The starting nanobody sat against helices and strands of an acylphosphatase from Floccifex. All structures and binding outcomes described here were computed, and none was measured experimentally.

Target: MFPFKKKKQEQIILNPEDKRFCFHFYGKVQGVGFRFVCSQYALQYHLTGWVCNEKDGSVILQIQGCVDKIQQLIQQLHKDTYIRIESYDFKEIPVVKESGFVAKY

Starting design: QVQLVESGGGLVQAGGSLRLSCAASGFTISNHIMRWYRQAPGKEREWVAAIGGFLGSTYYADSVKGRFTISRDNAKNTVYLQMNSLKPEDTAVYYCNVIIRKGGPGRTDYWGQGTQVTVSA

Backbone model:
């Protein structure tokens, strides 16, 4: 049964070349606009995923889309005046069907 | 344990080139952001360049962009700084740096002993 309501379902079509990564950032990364910068560039670059502060002061970012655009987003985080990334880990994870980018609080 | 050993410094005339090396042990450089800093006499230590992380991205201070190139050889676990078009203001002790978090609450900031670069006019 397919609801007639337009708001429920837009078909999410994955680009076959899209990849997804999980980054874990350490440093001066909370309280400095990290999640805001991620959201702005994810929107601009048509990337999906989410970003979340961790209790230990770190930030987790899951981001999906064109790898070159993901790289550009990471570059923008390094260029930011207030964000200071001291180290991070990353790994590739399976792509998922999703739309949009969410800053989790 | 973790060690960083810089080499390749020396005396060079303005306009010349030098290549610095940072040999790392006790960890794998490809998994970390590796950085070069420098400290000129009477000045605070300043960041110069970084390499690492996702897709081997590189970053440079504005004062060295276009003249310096950071690179790495993961098989040798070594980071390099190619310095071209050197100027007297590049005179400093150059340091290699990494910050490592080892599965615990703390982090450790590792530095080499530094290598002197002197650029004569």
């Amino acid at each position: 049964m397919f609801p007639f309501k337009k708001k429920k379902q837009e078909q999410i079509i994955l680009n076959p070349e899209d990849k997804r990564f999980c980054f874990h950032f350490y440093g001066k990364v909370q309280g400095v606009g990290f999640r805001f910068v991620c959201s702005q560039y994810a929107l601009q670059y048509h990337l999906t995923g989410w970003v979340c502060n961790e209790k230990d002061g770190s930030v987790i970012l899951q981001i999906q889309g064109c790898v070159d655009k993901i790289q550009q987003l990471i570059q923008q985080l390094h260029k930011d005046t207030y964000i200071r990334i001291e180290s991070y880990d990353f790994k590739e994870i399976p792509v998922v069907k999703e739309s949009g980018f969410v800053a989790k609080y | 344990q973790v060690q960083l050993v810089e080499s390749g410094g020396g005396l060079v005339q303005a306009g010349g080139s030098l290549r610095l090396s940072c040999a790392a042990s006790g960890f794998t450089i490809s998994n970390h952001i590796m950085r070069w800093y420098r400290q000129a006499p009477g000045k605070e230590r300043e960041w110069v360049a970084a390499i690492g992380g996702f897709l081997g991205s590189t970053y440079y201070a504005d004062s060295v962009k276009g003249r310096f190139t950071i690179s790495r050889d993961n098989a040798k676990n070594t980071v390099y700084l190619q310095m071209n078009s050197l100027k007297p203001e590049d005179t400093a002790v150059y340091y290699c740096n990494v910050i490592i978090r080892k599965g615990g609450p703390g982090r450790t900031d590792y530095w080499g002993q530094g290598t002197q670069v002197t650029v004569s006019a």

Numbering runs sequentially along each chain, without an antibody scheme. In CDR2, the binder's Phe54 lay in a largely hydrophobic patch, while Arg35 of CDR1 and Arg107 of CDR3 converged on target Glu86. Every change was made in the binder.

The first variant put serine in place of Gly53, which grazed target Tyr88 and Phe90, and histidine in place of Phe54, which contacted target Phe21, Phe23, Ile70, Gln71 and Phe90. The pair greatly destabilized the predicted complex. No reliable pose emerged; added polarity may have suited this greasy patch poorly.

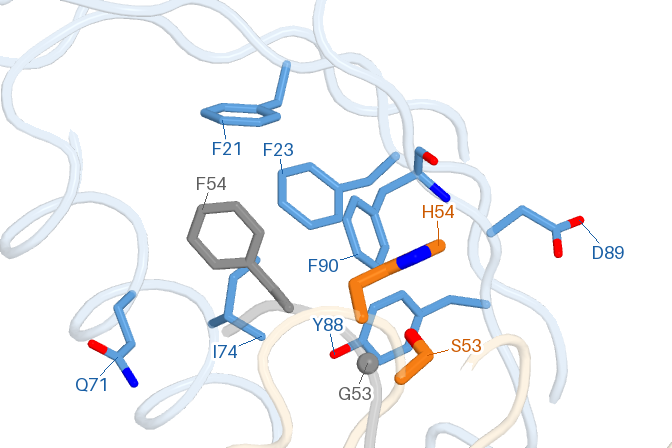
Ser53 and His54 overlaid on the earlier pose near target Phe21, Phe23, Tyr88 and Phe90, with old side chains gray, new ones orange and target residues blue. The close-ups each come from a single predicted structure, whose polar contacts are dashed; a bond that most other predictions lack is treated as absent in the text.

Next came leucine in place of Phe54, in that same patch, and lysine in place of Ser57, which hydrogen-bonded to target Gln71. On this prediction, binding would be much weaker. The binder could not be placed confidently, leaving the two effects unresolved.

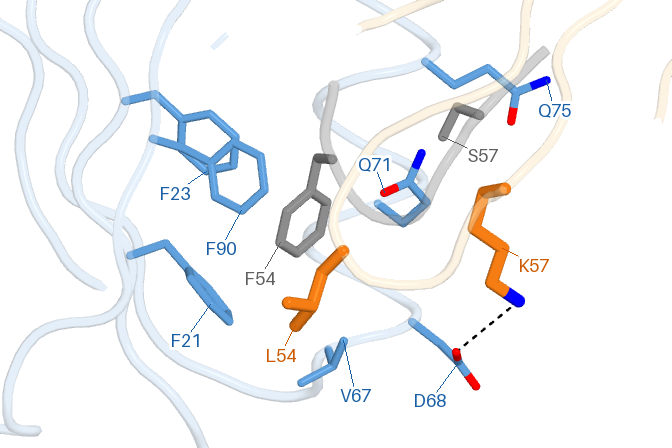
Leu54 and Lys57 with target Phe21, Phe23, Gln71 and Gln75.

In CDR3, lysine went in place of both Ile99, which rested against target Glu86, and Arg107, which formed a salt bridge with it. Predicted affinity fell. The pose was uncertain, but positive charge alone seemed insufficient near this glutamate.

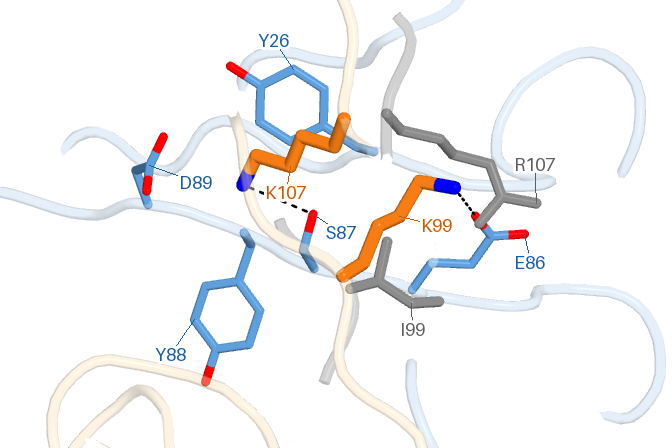
Lys99 and Lys107 with target Tyr26, Glu86 and Ser87.

Methionine was tried alone in place of Phe54, amid the target's phenylalanines. It strongly destabilized the modelled complex. No dependable pose remained, suggesting that a flexible hydrophobic chain could not substitute for the flat ring.

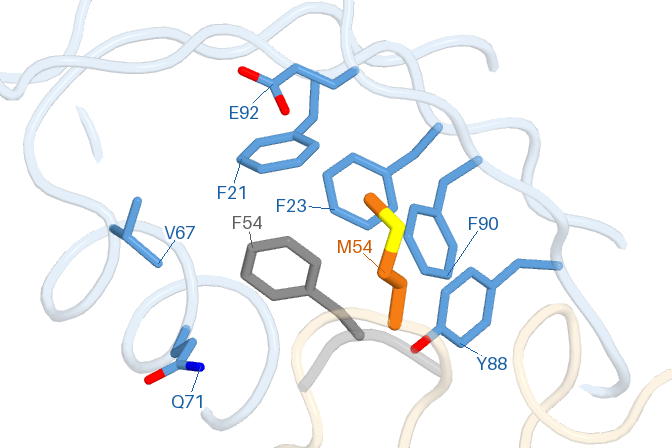
Met54 with target Phe21, Phe23 and Phe90.

Another variant had aspartate in place of Gly52, which brushed target Tyr88, and alanine in place of Ser57, the partner of target Gln71. Binding was predicted to be stronger, and this became the running best. Asp52 hydrogen-bonded to target His78 and Tyr88, and binder Arg101 gained a salt bridge to target Glu86. These gains probably outweighed the hydrogen bonds lost from binder position 57 to target Gln71 and from binder Tyr59 to target His78, though neither change was tested alone.

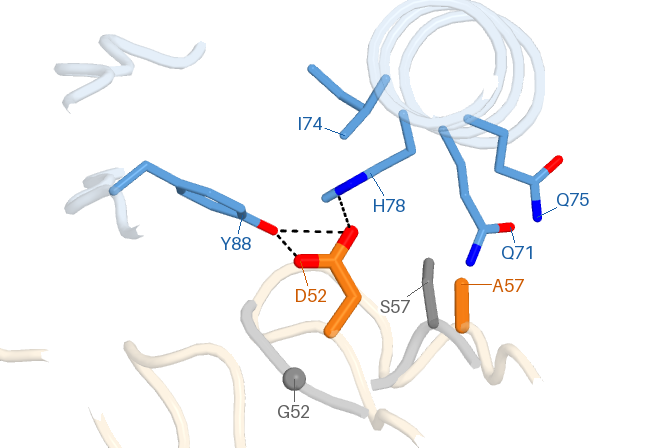
Asp52 and Ala57 with target Gln71, Gln75, His78 and Tyr88.

Lysine in place of Arg35, which hydrogen-bonded to the backbone of target Ile85 and Glu86, was combined with tyrosine in place of CDR3's Gly104, which skimmed target Asp56. The changes weakened computed affinity. Lys35 kept only the Glu86 bond, Tyr104 found no lasting partner, and binder Arg101 lost its salt bridge. Arginine's broad guanidinium group may span two backbone sites better than a single amine.

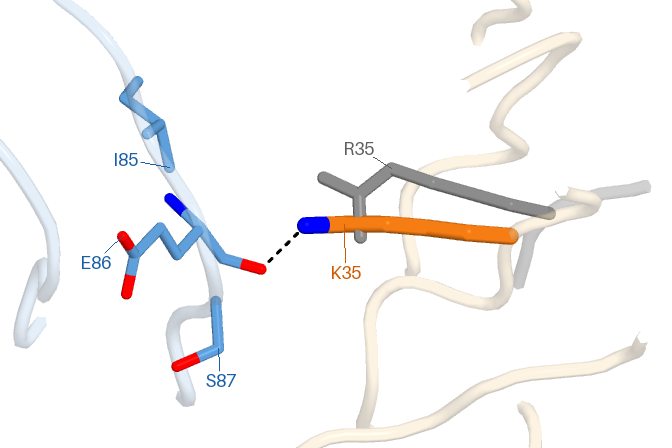
Lys35 with target Ile85, Glu86 and Ser87.

Glycine then went in place of Ala57, lightly touching target Gln71 and Gln75, and arginine in place of Gly104, beside target Asp56. Together they stabilized the predicted complex and were carried forward. Arg104 formed a salt bridge with Asp56 and binder Ile99 regained contact with target Glu86, although binder Gly53 lost a backbone hydrogen bond. Gly57 hardly met the target, so the new charge pair was a plausible but unproven cause.

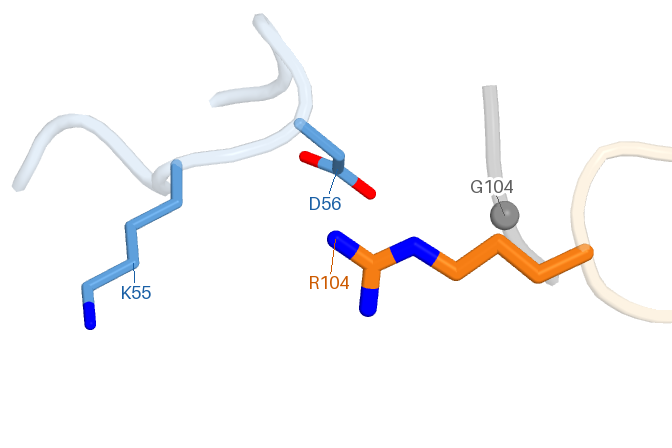
Arg104 with target Lys55 and Asp56.

In CDR2, tryptophan was put in place of Tyr59, which lay against target Gln75 and His78. On this prediction, the change would make binding weaker. Trp59 retained only the His78 contact, perhaps because the larger ring fitted the helix surface less well.

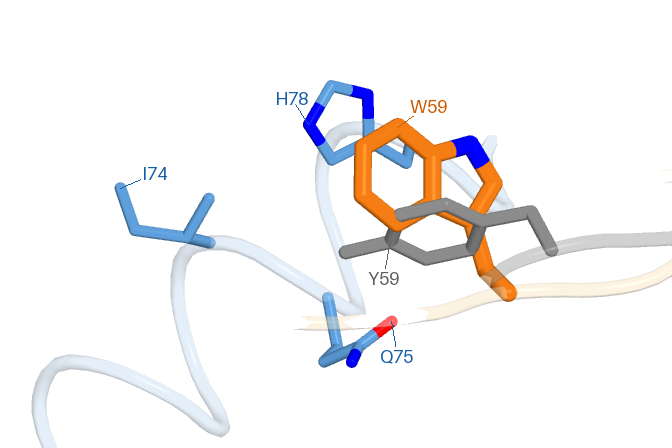
Trp59 with target Ile74, Gln75 and His78.

Valine in place of CDR1's Ile33, which leaned on target Tyr88, accompanied asparagine in place of Ile99, then against target Glu86 and Ser87. Predicted affinity dropped sharply. With no trustworthy pose, reduced nonpolar cover over the target strand was only a possible explanation.

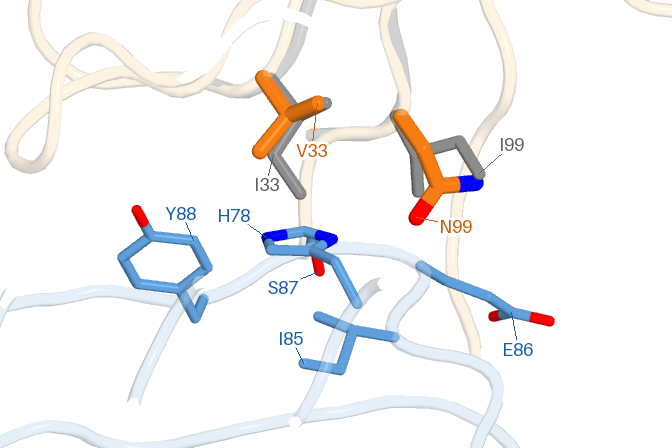
Val33 and Asn99 overlaid on the earlier pose near target Glu86, Ser87 and Tyr88.

The next variant carried tryptophan in place of Arg35, bonded to the target backbone, and asparagine in place of Arg107, paired with target Glu86. This destabilized the modelled complex. Trp35 scarcely reached target Ile85 and Glu86, while Asn107 offered Glu86 a neutral hydrogen bond. Removing two positive hydrogen-bond donors beside an acidic residue probably accounted for the decline.

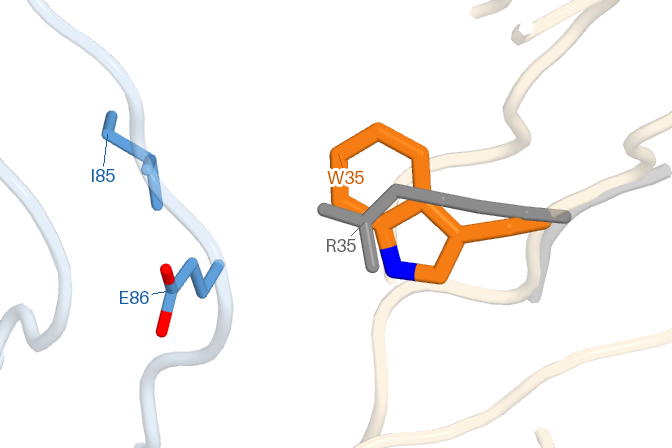
Trp35 with target Ile85 and Glu86.

Tryptophan was also tried in place of Phe54, whose contacts in the hydrophobic patch now included packing against target Tyr88. Binding was predicted to be far weaker. No confident placement was found, and the double ring may have been too bulky for the site.

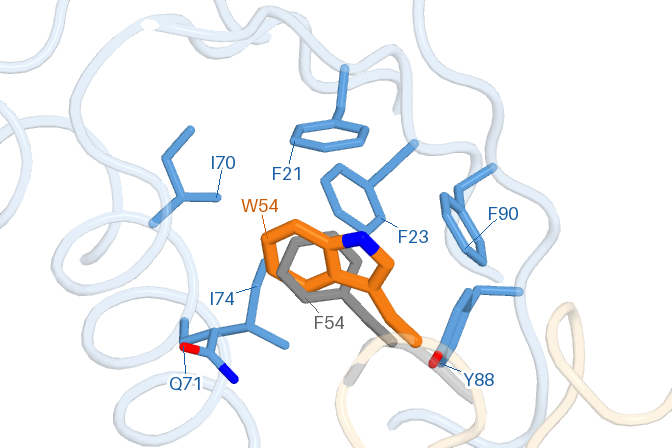
Trp54 with target Phe21, Phe23, Ile70, Tyr88 and Phe90.

Proline went in place of Gly53, which had only glancing contact with target Tyr88 and Phe90. It greatly improved predicted affinity and joined the running best. Pro53 packed against both aromatic rings. Its nonpolar ring probably filled space that glycine left empty, and its restricted backbone may have steadied the loop carrying Phe54.

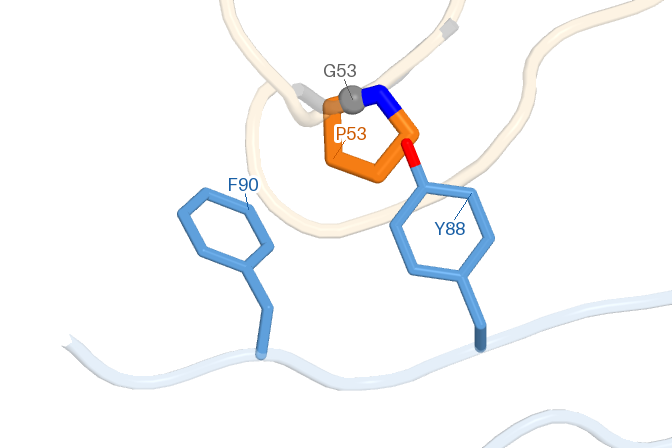
Pro53 with target Tyr88 and Phe90.

Asparagine in place of Pro53, against those two rings, was paired with arginine in place of Ile99, against target Glu86. The computed complex was greatly destabilized. The binder shifted, Asn53 merely brushed target Phe90, and binder Phe54 lost its backbone hydrogen bond to target Tyr88. Arg99 touched Glu86 without forming a salt bridge, so it apparently offered little to offset the lost packing.

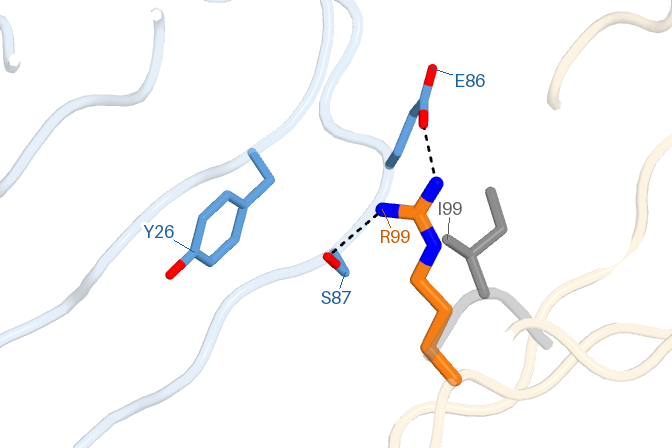
Arg99 with target Tyr26, Glu86 and Ser87.

Phenylalanine was then put in place of CDR2's Leu55, which contacted target Val67 and Gln71, and glycine in place of Arg107, the partner of target Glu86. On this prediction, binding would be much weaker. Phe55 reached target Phe21 and Val67, but binder Pro53 came away from target Phe90, and Gly107 held Glu86 only by a backbone hydrogen bond. Both disturbed packing and the missing salt bridge could have contributed.

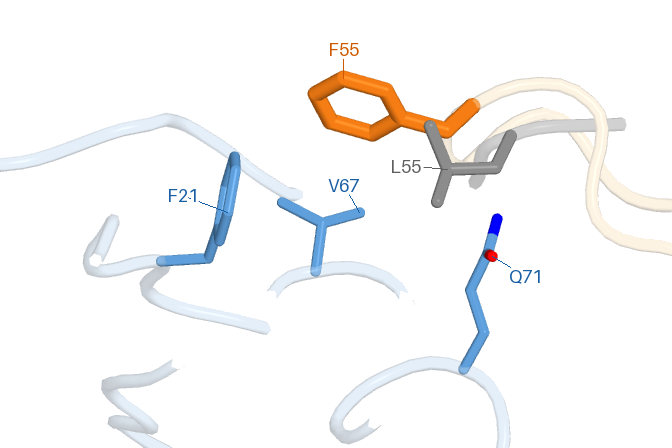
Phe55 with target Phe21, Val67 and Gln71.

Another variant had valine in place of Asp52, hydrogen-bonded to target His78 and Tyr88, and glycine in place of Leu55, against target Val67 and Gln71. Expected affinity weakened. Val52 kept the packing without the hydrogen bonds, and Gly55 exchanged its packing for a backbone bond to target Gln75, which was probably too little compensation.

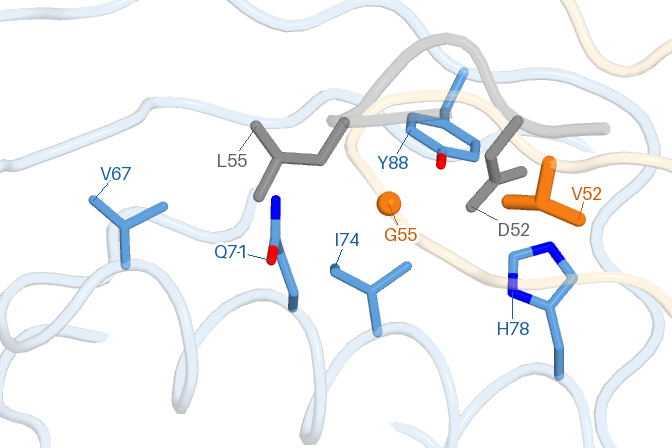
Val52 and Gly55 with target Val67, Gln71, His78 and Tyr88.

Isoleucine in place of Asp52, bonded to target His78 and Tyr88, came with leucine in place of Arg107, paired with target Glu86. They strongly destabilized the predicted complex. Both new side chains touched the old partners, and Leu107 also reached target Tyr26, but the polar links vanished, as did binder Arg101's salt bridge. Nonpolar contact seemed a poor substitute at these sites.

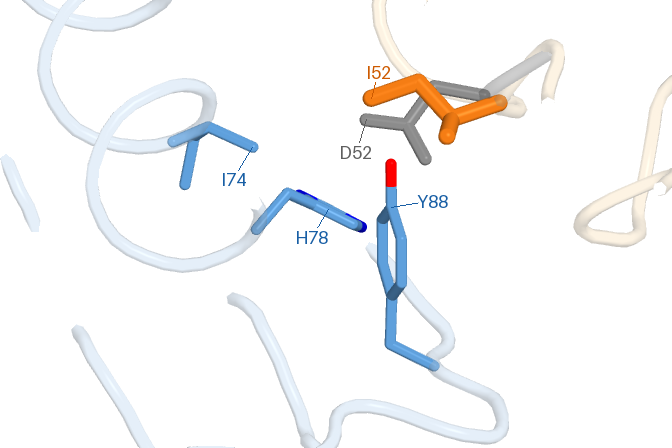
Ile52 with target Ile74, His78 and Tyr88.

Serine went in place of Phe54, within the hydrophobic patch, and valine in place of Tyr59, against target Gln75 and His78. Modelled binding was far weaker. The pose moved, and Ser54 contacted only target Tyr88, whereas Val59 kept both partners and added target Lys79. The vacated patch was the likelier cause, in keeping with the single changes at position 54.

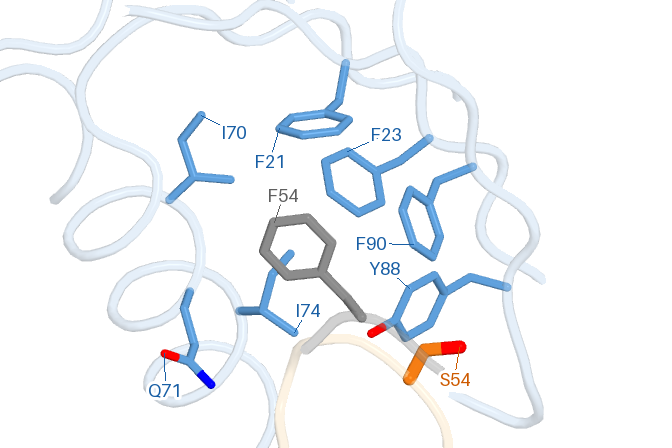
Ser54 with target Phe21, Phe23, Tyr88 and Phe90.

Phenylalanine in place of Ile33, which rested on target Ser87 and Tyr88, was combined with glutamine in place of Asp52, bonded to target His78 and Tyr88. Predicted affinity fell steeply. No reliable pose was available to explain this, though two larger side chains may have crowded Tyr88.

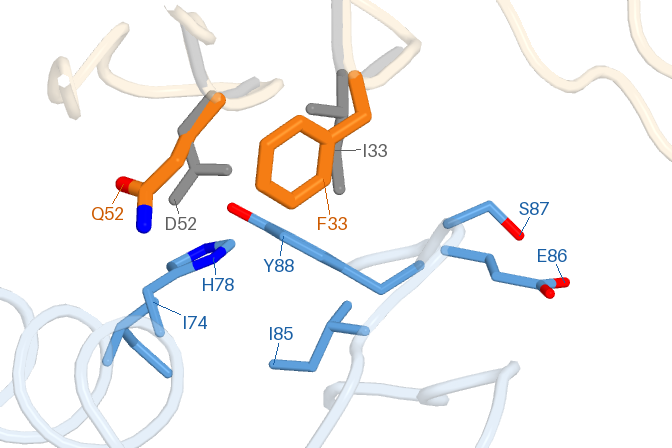
Phe33 and Gln52 overlaid on the earlier pose near target His78, Ser87 and Tyr88.

The best design overall was the variant that introduced Pro53. It also carried Asp52, Gly57 and Arg104, had a confidently modelled interface, and was predicted to bind far better than the start.

Final design: QVQLVESGGGLVQAGGSLRLSCAASGFTISNHIMRWYRQAPGKEREWVAAIDPFLGGTYYADSVKGRFTISRDNAKNTVYLQMNSLKPEDTAVYYCNVIIRKGRPGRTDYWGQGTQVTVSA

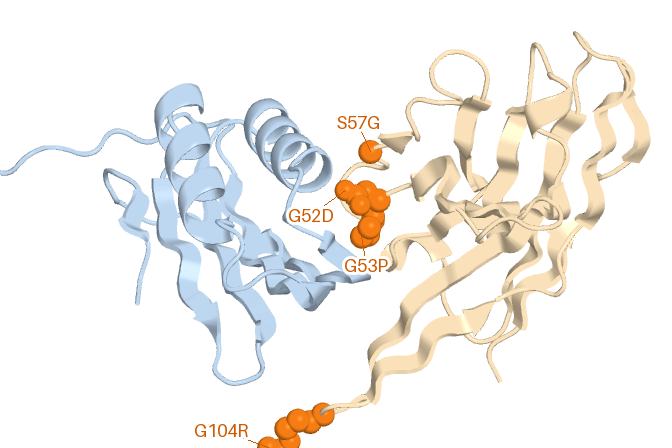
The whole final complex, with the target pale blue, the binder pale orange and side chains that differ from the start as orange spheres.

The predictions favored a closely fitted CDR2, with Phe54 in the patch around target Phe21, Phe23 and Phe90, and Pro53 against target Tyr88 and Phe90. Binder Tyr59 suited the target helix better than tryptophan did. On the less direct evidence of paired changes, the predictions also favored binder Asp52 for hydrogen bonds to target His78 and Tyr88, aliphatic packing from binder Ile33, Leu55 and Ile99, and arginines at binder positions 35, 101 and 107 around the backbone and charge of target Glu86. Binder Gly57 and Arg104 helped as a pair, although neither was among the final design's main contacts. The changes to avoid, by these predictions, were replacing Phe54 with anything smaller, larger or more polar, making position 52 nonpolar, and giving up Arg35 or Arg107.